# Nanobody mutations at the helical face of HPr

The nanobody covered a mostly helical surface on the phosphocarrier protein HPr from Lentisphaerota. One stretch offered a cysteine, an arginine and a serine, while another offered a cluster of aliphatic side chains beside an aspartate.

Target sequence: MFEKKIQIQNKAGIHCRPSSMIMGTVETFPGHEFLLESSRGTSNLKSILDLLALGLQFKDTATLRVTGPEEQAAGEKIAELFEHEYDFH

Starting nanobody: QVQLQESGGGLVQAGGSLRLSCVASGRTIRNDITVWFRQAPGKERKFVAAILLTDTKYAESVKGRFTISRDNAKNTVHLQMNSLKPEDTAVYYCHSYDMSTLPDYWGKGTQVTVSS

In silico complex, binder last:
């Protein structure tokens, strides 16, 4: 099982565009189970609406867990997307 | 060019209702994820409700009181806000994203003020 603590670096948080990028990438790793746990709630990364509803903000921390054949690669990639700065200003 | 225009805000007494509208032009939003956020002065922007196709999601603080819907014929998303409380006071923003494109769009916001 991959496990990593992440911190949101996008100043506007995880709104529609970050959520769409994360969800699109999750779909490139079939056969994996994802879990994101934060103080604002939990998402299994199966519903973009559930991820958005967490309302993850700048500097929030969460724990990403990934299980599957390529859990290390999938976990590192998704962790990077949660920590990416998406907004141009 | 895509534009979003929010309307329907105003001053209302606690327990009252408002219906917000977000009208899109320049793109059909029927397949977009469309989200209502709100932001009080000096506070972070907070998720209120979202719609994608027929799926909806609500923040816990508004479940049972707010209803999001989409009128595809008018290219409009609505937020029906019932049983309003002073803590619902904020500027409400409509945000829409075509999941196949890079640009996303925010409206200018509509003020909702709930007095006790």
């Amino acid at each position: 099982m991959f496990e990593k603590k992440i911190q949101i670096q996008n100043k506007a948080g995880i709104h529609c565009r970050p959520s769409s990028m994360i969800m699109g990438t999750v779909e490139t790793f079939p056969g994996h189970e994802f879990l994101l746990e934060s103080s604002r709630g939990t998402s299994n990364l199966k519903s973009i609406l559930d991820l958005l509803a967490l309302g993850l903000q700048f500097k929030d921390t969460a724990t990403l867990r990934v299980t599957g054949p390529e859990e290390q690669a999938a976990g590192e990639k998704i962790a990077e997307l949660f920590e990416h700065e998406y907004d141009f200003h | 060019q895509v534009q979003l225009q929010e309307s329907g805000g105003g001053l209302v007494q606690a327990g009252g209702s408002l219906r917000l509208s977000c009208v899109a032009s320049g793109r059909t939003i029927r397949n977009d994820i469309t989200v209502w956020f709100r932001q009080a002065p000096g506070k972070e922007r907070k998720f209120v409700a979202a719609i994608l196709l027929t799926d909806t999601k609500y923040a816990e603080s508004v479940k049972g009181r707010f209803t999001i819907s989409r009128d595809n014929a008018k290219n409009t998303v609505h937020l029906q806000m019932n049983s309003l409380k002073p803590e619902d006071t904020a500027v409400y923003y409509c945000h829409s994203y075509d999941m196949s494109t890079l640009p996303d769009y925010w409206g200018k916001g509509t003020q909702v003020t709930v007095s006790s």

All structures and binding outcomes here were computed, with no affinity measurements behind them. Numbering runs sequentially along each chain rather than following an antibody scheme, and mutated residues always belong to the nanobody.

## CDR2 and the neighboring loops

The first mutant combined Leu52 to Val, Lys57 to Ser and Asp104 to Tyr. Leu52 had rested on target Leu49, and Asp104 had grazed target His15 and Arg17. Lys57 had lain against target Leu49, Asp50 and Ala53, forming a salt bridge with the aspartate. The mutant ranked far worse than the start and gave no reliable bound structure. Serine lacks lysine's reach and charge, a plausible cause, though the three mutations could not be separated.

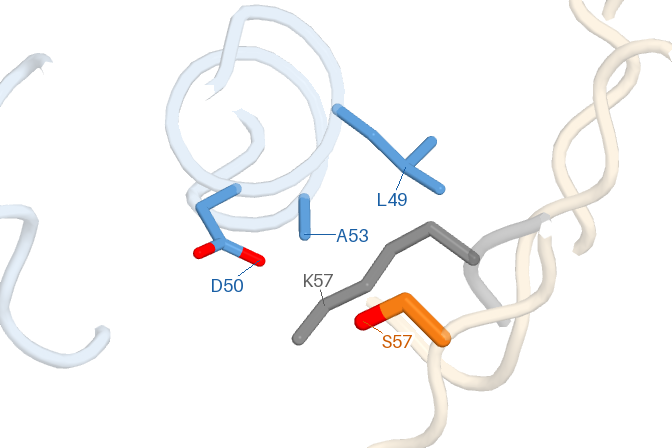
Lys57 to Ser near target Leu49, Asp50 and Ala53, with the old side chain gray, the new one orange and the target blue. The close-ups each come from a single predicted structure, whose polar contacts are dashed; some don't hold up in repeat predictions, and the text doesn't count them.

Next came Lys57 to Pro, Tyr97 to Asp and Asp104 to Asn. Besides the two charged positions just described, this changed a ring that sat against target Cys16, Arg17 and Ser20. A much weaker binder was predicted, again without a dependable pose. Losing either the salt bridge or the broad aromatic contact could have been responsible.

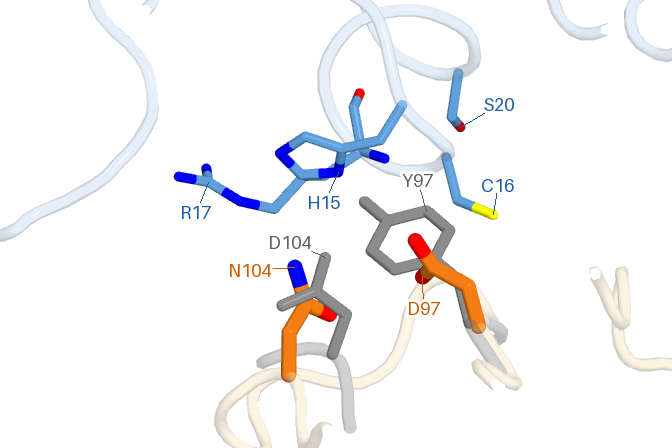
Tyr97 to Asp and Asp104 to Asn, overlaid on the earlier pose near target His15, Cys16, Arg17 and Ser20.

Ile33 to Gly, Ala50 to Trp and Lys57 to Arg were tried together. Ile33 in CDR1 had contacted target Cys16, Ile48, Leu49 and Leu52, while Ala50 only brushed target Leu49. This mutant also ranked far worse, and its placement was uncertain. Arginine kept the charge at 57, but glycine removed a hydrophobic side chain and tryptophan may have crowded the interface.

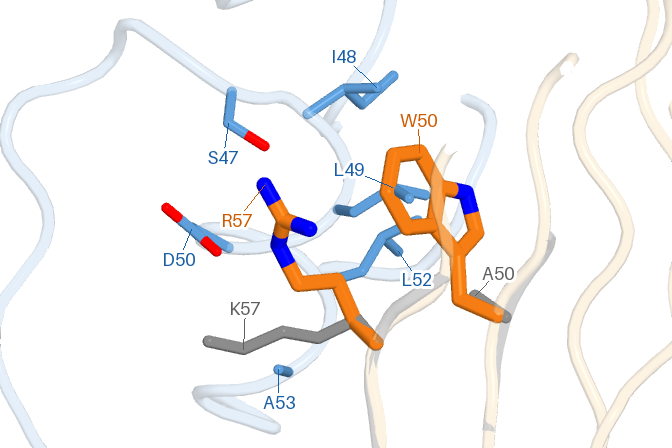
Lys57 to Arg and Ala50 to Trp, overlaid on the earlier pose near target Leu49, Asp50 and Ala53.

## CDR3 and the surface around target Cys16

Pro103 to Asn changed a CDR3 residue with no steady target contact. It ranked better and became the best design so far. Asn103 made no steady contact either, and two were lost elsewhere: Val35 with target Cys16, and Trp106 with target His15. The contacts did not explain the gain, although removing proline may have let the loop settle differently.

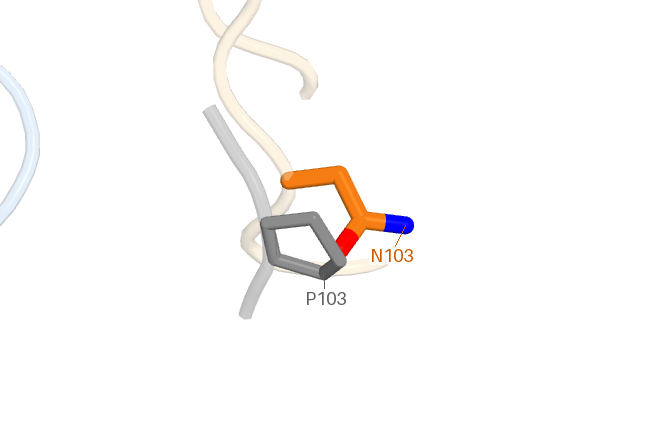
Pro103 to Asn, with no target residue near enough to draw.

Onto that design went Ile33 to Leu, Leu52 to Lys and Tyr97 to Phe. At this stage Ile33 touched target Cys16 and Ile48, Leu52 touched target Leu49, and Tyr97 still covered target Cys16, Arg17 and Ser20. The combination was expected to help, and all three mutations were carried forward. Leu33 added target Leu52 to its partners, Lys52 lay against target Ile48, and Phe97 kept the tyrosine's contacts. Better hydrophobic packing may have outweighed two framework losses, the Glu44 salt bridge to target Arg40 and the Arg45 backbone hydrogen bond to target Gln57.

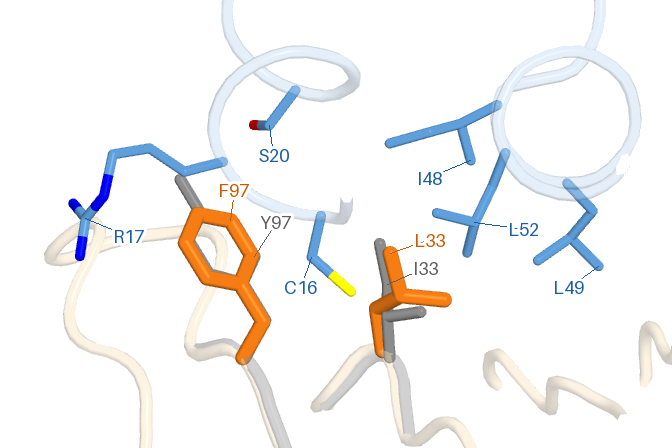
Ile33 to Leu and Tyr97 to Phe among target Cys16, Arg17, Ser20, Ile48, Leu49 and Leu52.

The following mutant carried Asn31 to Asp, Met99 to Leu and Ser100 to Arg. Of the old residues, only Met99 had a steady partner, target Ile48. The ranking was about level with the best design so far, which stayed in place. Leu99 skimmed target Ser20 and Ile48, and Lys52 picked up target Leu49. Neither new charge found a partner, which probably limited their effect.

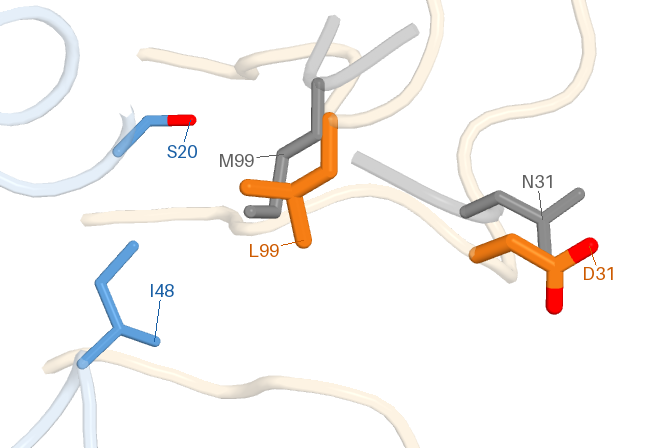
Met99 to Leu and Asn31 to Asp, with target Ser20 and Ile48.

Asp55 to Glu and Thr56 to Pro, both at positions that grazed target Leu49, accompanied Phe97 to Tyr on the Cys16, Arg17 and Ser20 patch of the target. Predicted binding was essentially unchanged, and the mutations were not kept. Tyr97 hydrogen-bonded to target Ser20, Glu55 and Lys52 packed against target Leu49, and Arg45 regained its backbone bond. Either ring seemed adequate at 97, perhaps because the hydroxyl merely exchanged a bond to water for one to serine.

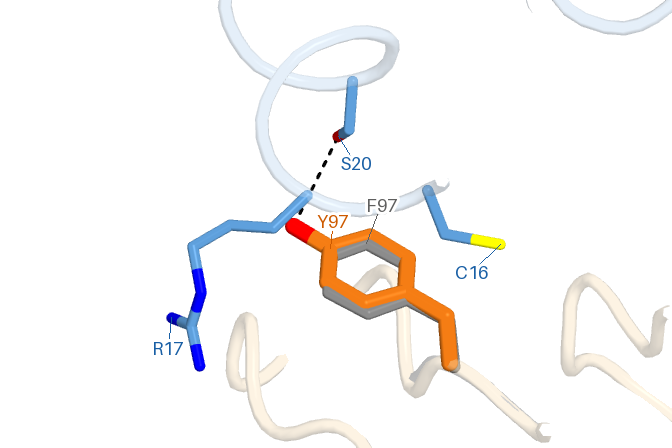
Phe97 to Tyr beside target Cys16, Arg17 and Ser20.

Met99 to Leu was then tested alone, at the contact with target Ile48. It ranked about the same and was set aside. Leucine only lightly touched target Ser20 and Ile48, while Arg45 recovered its bond to target Gln57. Close packing by methionine was apparently dispensable when a similar hydrophobic residue replaced it.

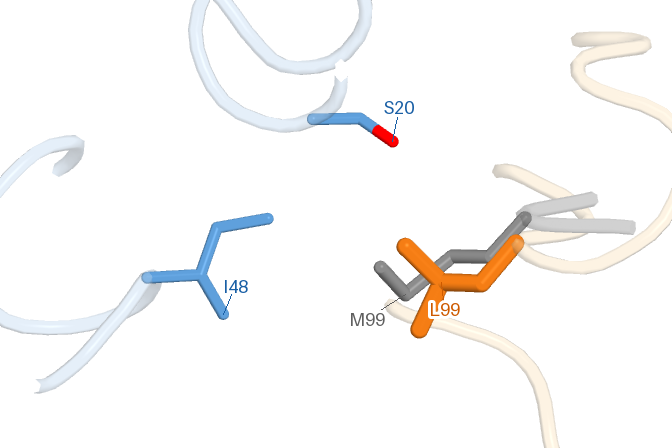
Met99 to Leu next to target Ser20 and Ile48.

## CDR1, CDR2 and the target's aliphatic cluster

Another mutant combined Val35 to Met, Lys57 to Arg and Leu102 to Phe. In the best design so far, Val35 sat against target Cys16 and Leu52, Lys57 paired with target Asp50, and the Leu102 backbone hydrogen-bonded to target Arg17. The set was expected to hurt badly, and no trustworthy complex emerged. All three side chains grew, so crowding was plausible. Keeping a positive charge at 57 had not been enough to save it.

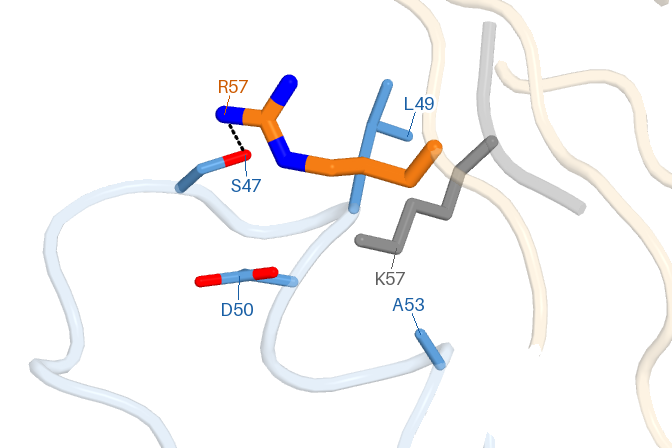
Lys57 to Arg near target Leu49, Asp50 and Ala53.

Leu33 to Met came with Asp55 to Asn and Leu102 to Ala. Leu33 had touched target Cys16, Ile48 and Leu52, Asp55 had brushed target Leu49, and Leu102 had supplied the backbone bond. With little change in ranking, the best design so far remained. Met33 kept leucine's partners and added target Leu49, which Lys52 also reached. Ala102 still bonded to target Arg17, as one might expect for an interaction made by the main chain.

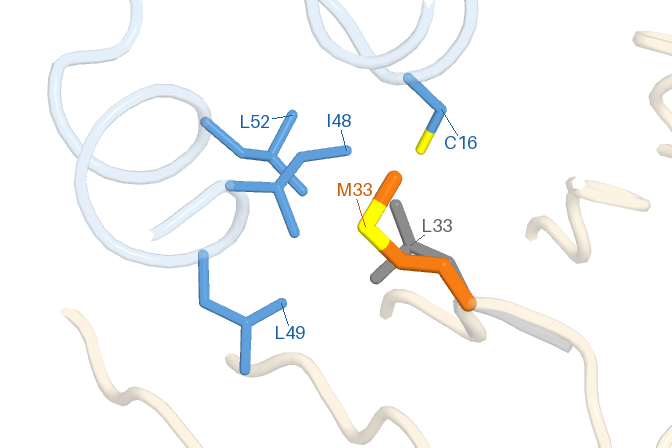
Leu33 to Met against target Cys16, Ile48, Leu49 and Leu52.

Thr56 to Tyr, Lys57 to Phe and Asp104 to Glu followed. Thr56 had been at the fringe of target Leu49, while Lys57 and Asp104 formed salt bridges with target Asp50 and Arg17, respectively. The mutant ranked far worse and could not be placed with confidence. Phenylalanine could not pair with the aspartate, and the longer glutamate may have disturbed the other bridge.

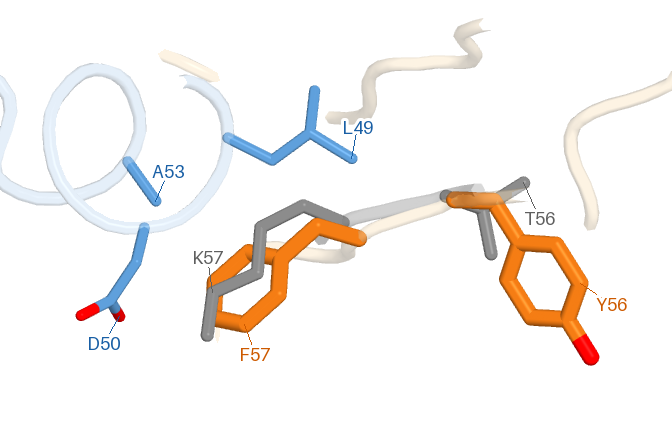
Lys57 to Phe and Thr56 to Tyr near target Leu49, Asp50 and Ala53.

Val35 to Arg was a single mutation at the contact with target Cys16 and Leu52. It was expected to give a much weaker binder. Arginine hardly touched either residue, Leu33 lost both as well, and Glu44 left target Gln57. Leu33, Ala50 and Lys52 instead gained contact with target Leu49. A long, charged side chain in this snug nonpolar spot probably pushed the interface out of register.

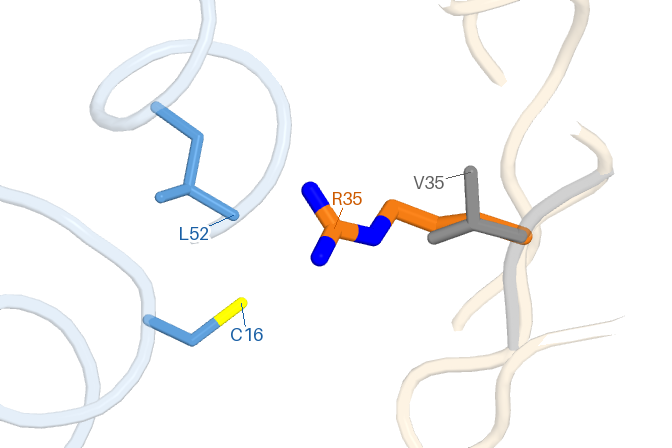
Val35 to Arg near target Cys16 and Leu52, with the old binder overlaid on the new pose.

## The loop edges

Asn31 to Asp, on its own, altered a CDR1 position without a steady target partner. The ranking barely moved, and it was not adopted. Aspartate found no partner either, so its charge presumably faced solvent.

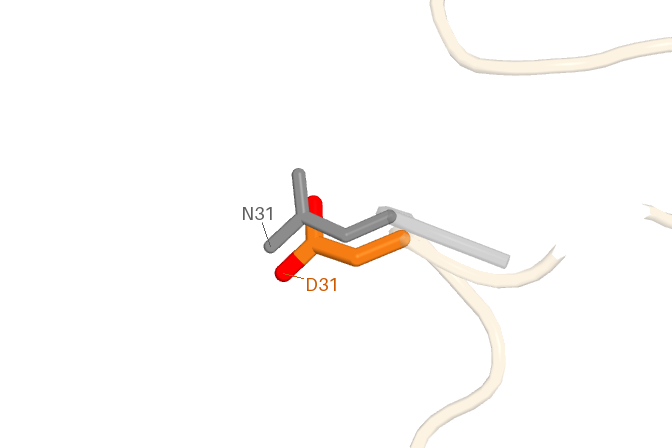
Asn31 to Asp, with no target residue within drawing distance.

Ser100 to Arg did the same in CDR3, where serine had made no lasting contact. It was expected neither to help nor to hurt, and was left out. Even the long arginine did not engage HPr, suggesting that this position lay outside the interface.

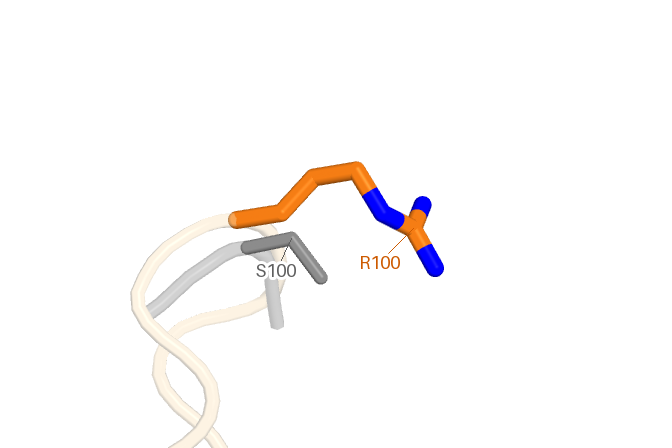
Ser100 to Arg, with no target residue close enough to show.

## The center of the interface and its surroundings

Val35 to Leu, Thr56 to Leu and Phe97 to Leu were made together. Val35 and Phe97 had shared target Cys16, with valine also meeting target Leu52 and the ring meeting target Arg17 and Ser20. Thr56 had grazed target Leu49. This mutant ranked far worse, with no convincing pose. Hydrophobicity alone seemed insufficient, since leucine is bulkier than valine and lacks phenylalanine's flat face.

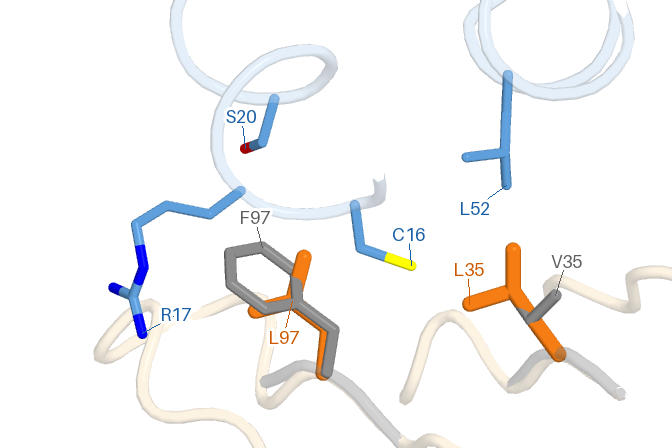
Phe97 to Leu and Val35 to Leu, overlaid on the earlier pose near target Cys16, Arg17, Ser20 and Leu52.

The next mutant had Lys52 to Leu, Tyr58 to Glu and His95 to Ile. Lys52 had rested on target Ile48 and His95 on target Cys16, while Tyr58 had no steady contact. Expected to be a stronger binder, it became the best design so far. The restored Leu52 only brushed target Ile48 and Leu49, and neither Glu58 nor Ile95 held a contact. Glu44 regained its salt bridge to target Arg40, and Lys57 kept its bridge to target Asp50 despite looser packing there. The benefit may have been indirect, and no single mutation could be credited.

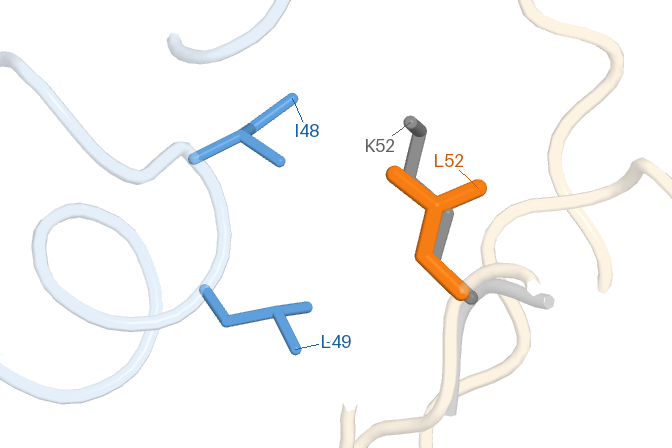
Lys52 to Leu beside target Ile48 and Leu49.

On this new background, Phe97 to Lys alone replaced the ring spanning target Cys16, Arg17 and Ser20. It was expected to hurt greatly. Lysine retained only the cysteine contact, and Met99 lost target Ile48. The likely costs were the missing flat surface and a positive charge placed near the target's arginine.

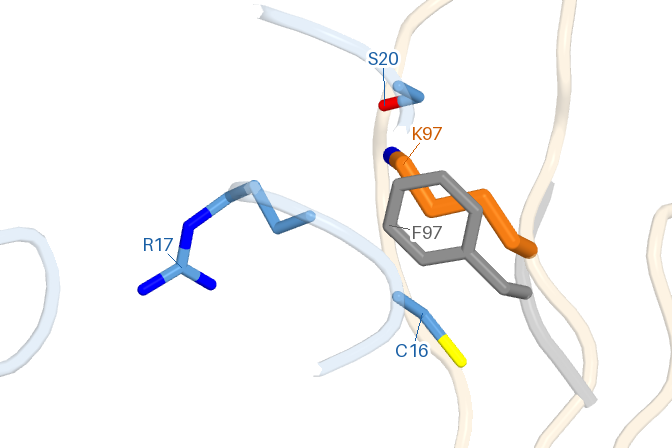
Phe97 to Lys near target Cys16, Arg17 and Ser20.

Leu33 to Thr was combined with Thr56 to Trp and Met99 to Phe. The old residues had covered target Cys16, Ile48 and Leu52 from position 33, grazed target Leu49 from 56, and met target Ile48 from 99. The result ranked far worse. Trp56 and Phe99 reproduced the old contacts and Lys57 packed against target Asp50 again, but Thr33 lost the cysteine and only skimmed the aliphatic cluster. That made the shorter, more polar threonine the leading suspect.

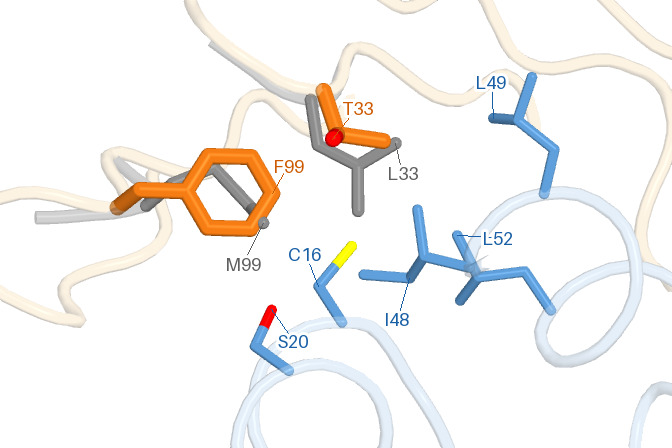
Leu33 to Thr and Met99 to Phe among target Cys16, Ser20, Ile48, Leu49 and Leu52.

Asp55 to Phe, Phe97 to Leu and Met99 to Thr changed a glancing contact with target Leu49, the ring on the target's Cys16 helix, and the contact with target Ile48. A far weaker binder was expected. Phe55 remained peripheral, Leu97 lost target Ser20, and Thr99 had no steady partner. Ile95 gained target Cys16, but that apparently did not offset the thinner CDR3 packing.

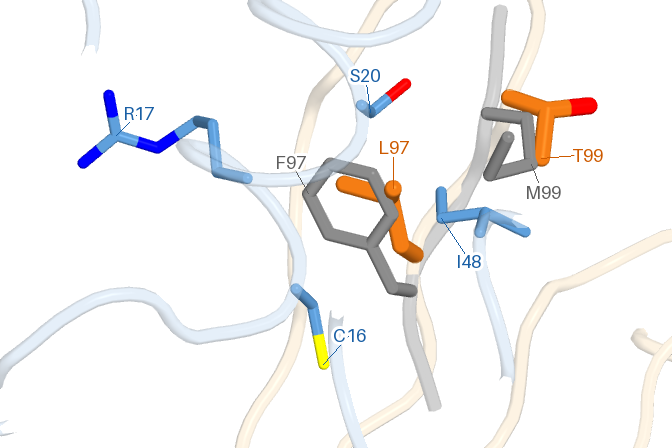
Phe97 to Leu and Met99 to Thr near target Cys16, Arg17, Ser20 and Ile48.

## What HPr wants from a binder

The overall best design carried Ile33 to Leu, Tyr58 to Glu, His95 to Ile, Tyr97 to Phe and Pro103 to Asn. It ranked far better than the start and had a confidently predicted interface.

Final nanobody: QVQLQESGGGLVQAGGSLRLSCVASGRTIRNDLTVWFRQAPGKERKFVAAILLTDTKEAESVKGRFTISRDNAKNTVHLQMNSLKPEDTAVYYCISFDMSTLNDYWGKGTQVTVSS

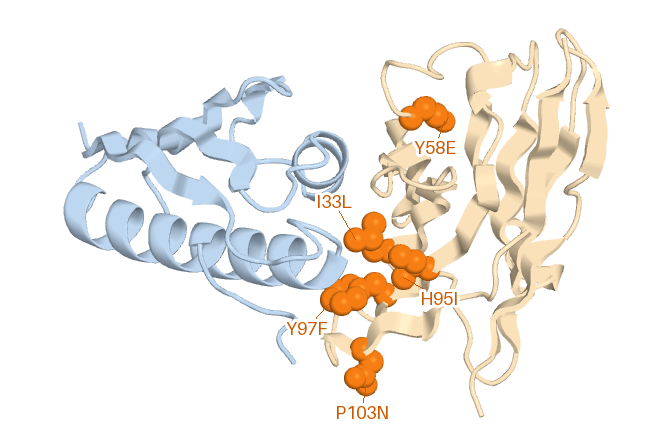
The final complex, with HPr pale blue, the nanobody pale orange and side chains that differ from the start as orange spheres.

The predictions favored a closely fitted hydrophobic center. That meant Leu or Met at 33 against target Cys16, Ile48 and Leu52, a compact Val at 35, and Phe or Tyr at 97 across target Cys16, Arg17 and Ser20. Framework Phe47, never varied, covered target Leu52 and Ala53, while Met or Leu served at 99 near target Ile48.

Around that center, the favored design paired Lys57 with target Asp50, Asp104 with target Arg17 and Glu44 with target Arg40, and made backbone hydrogen bonds from positions 45 and 102. Every mutant that replaced Lys57 or Asp104 ranked far worse, though neither was changed alone. Away from the contacts, Asn was favored over Pro at 103, and added charge at 31 or 100 made little difference.

The clearest things to avoid, by these predictions, were Arg at 35 and Lys at 97. Combined mutants also argued, less directly, against enlarging Val35, putting a small residue at 33, or giving up the aromatic ring at 97.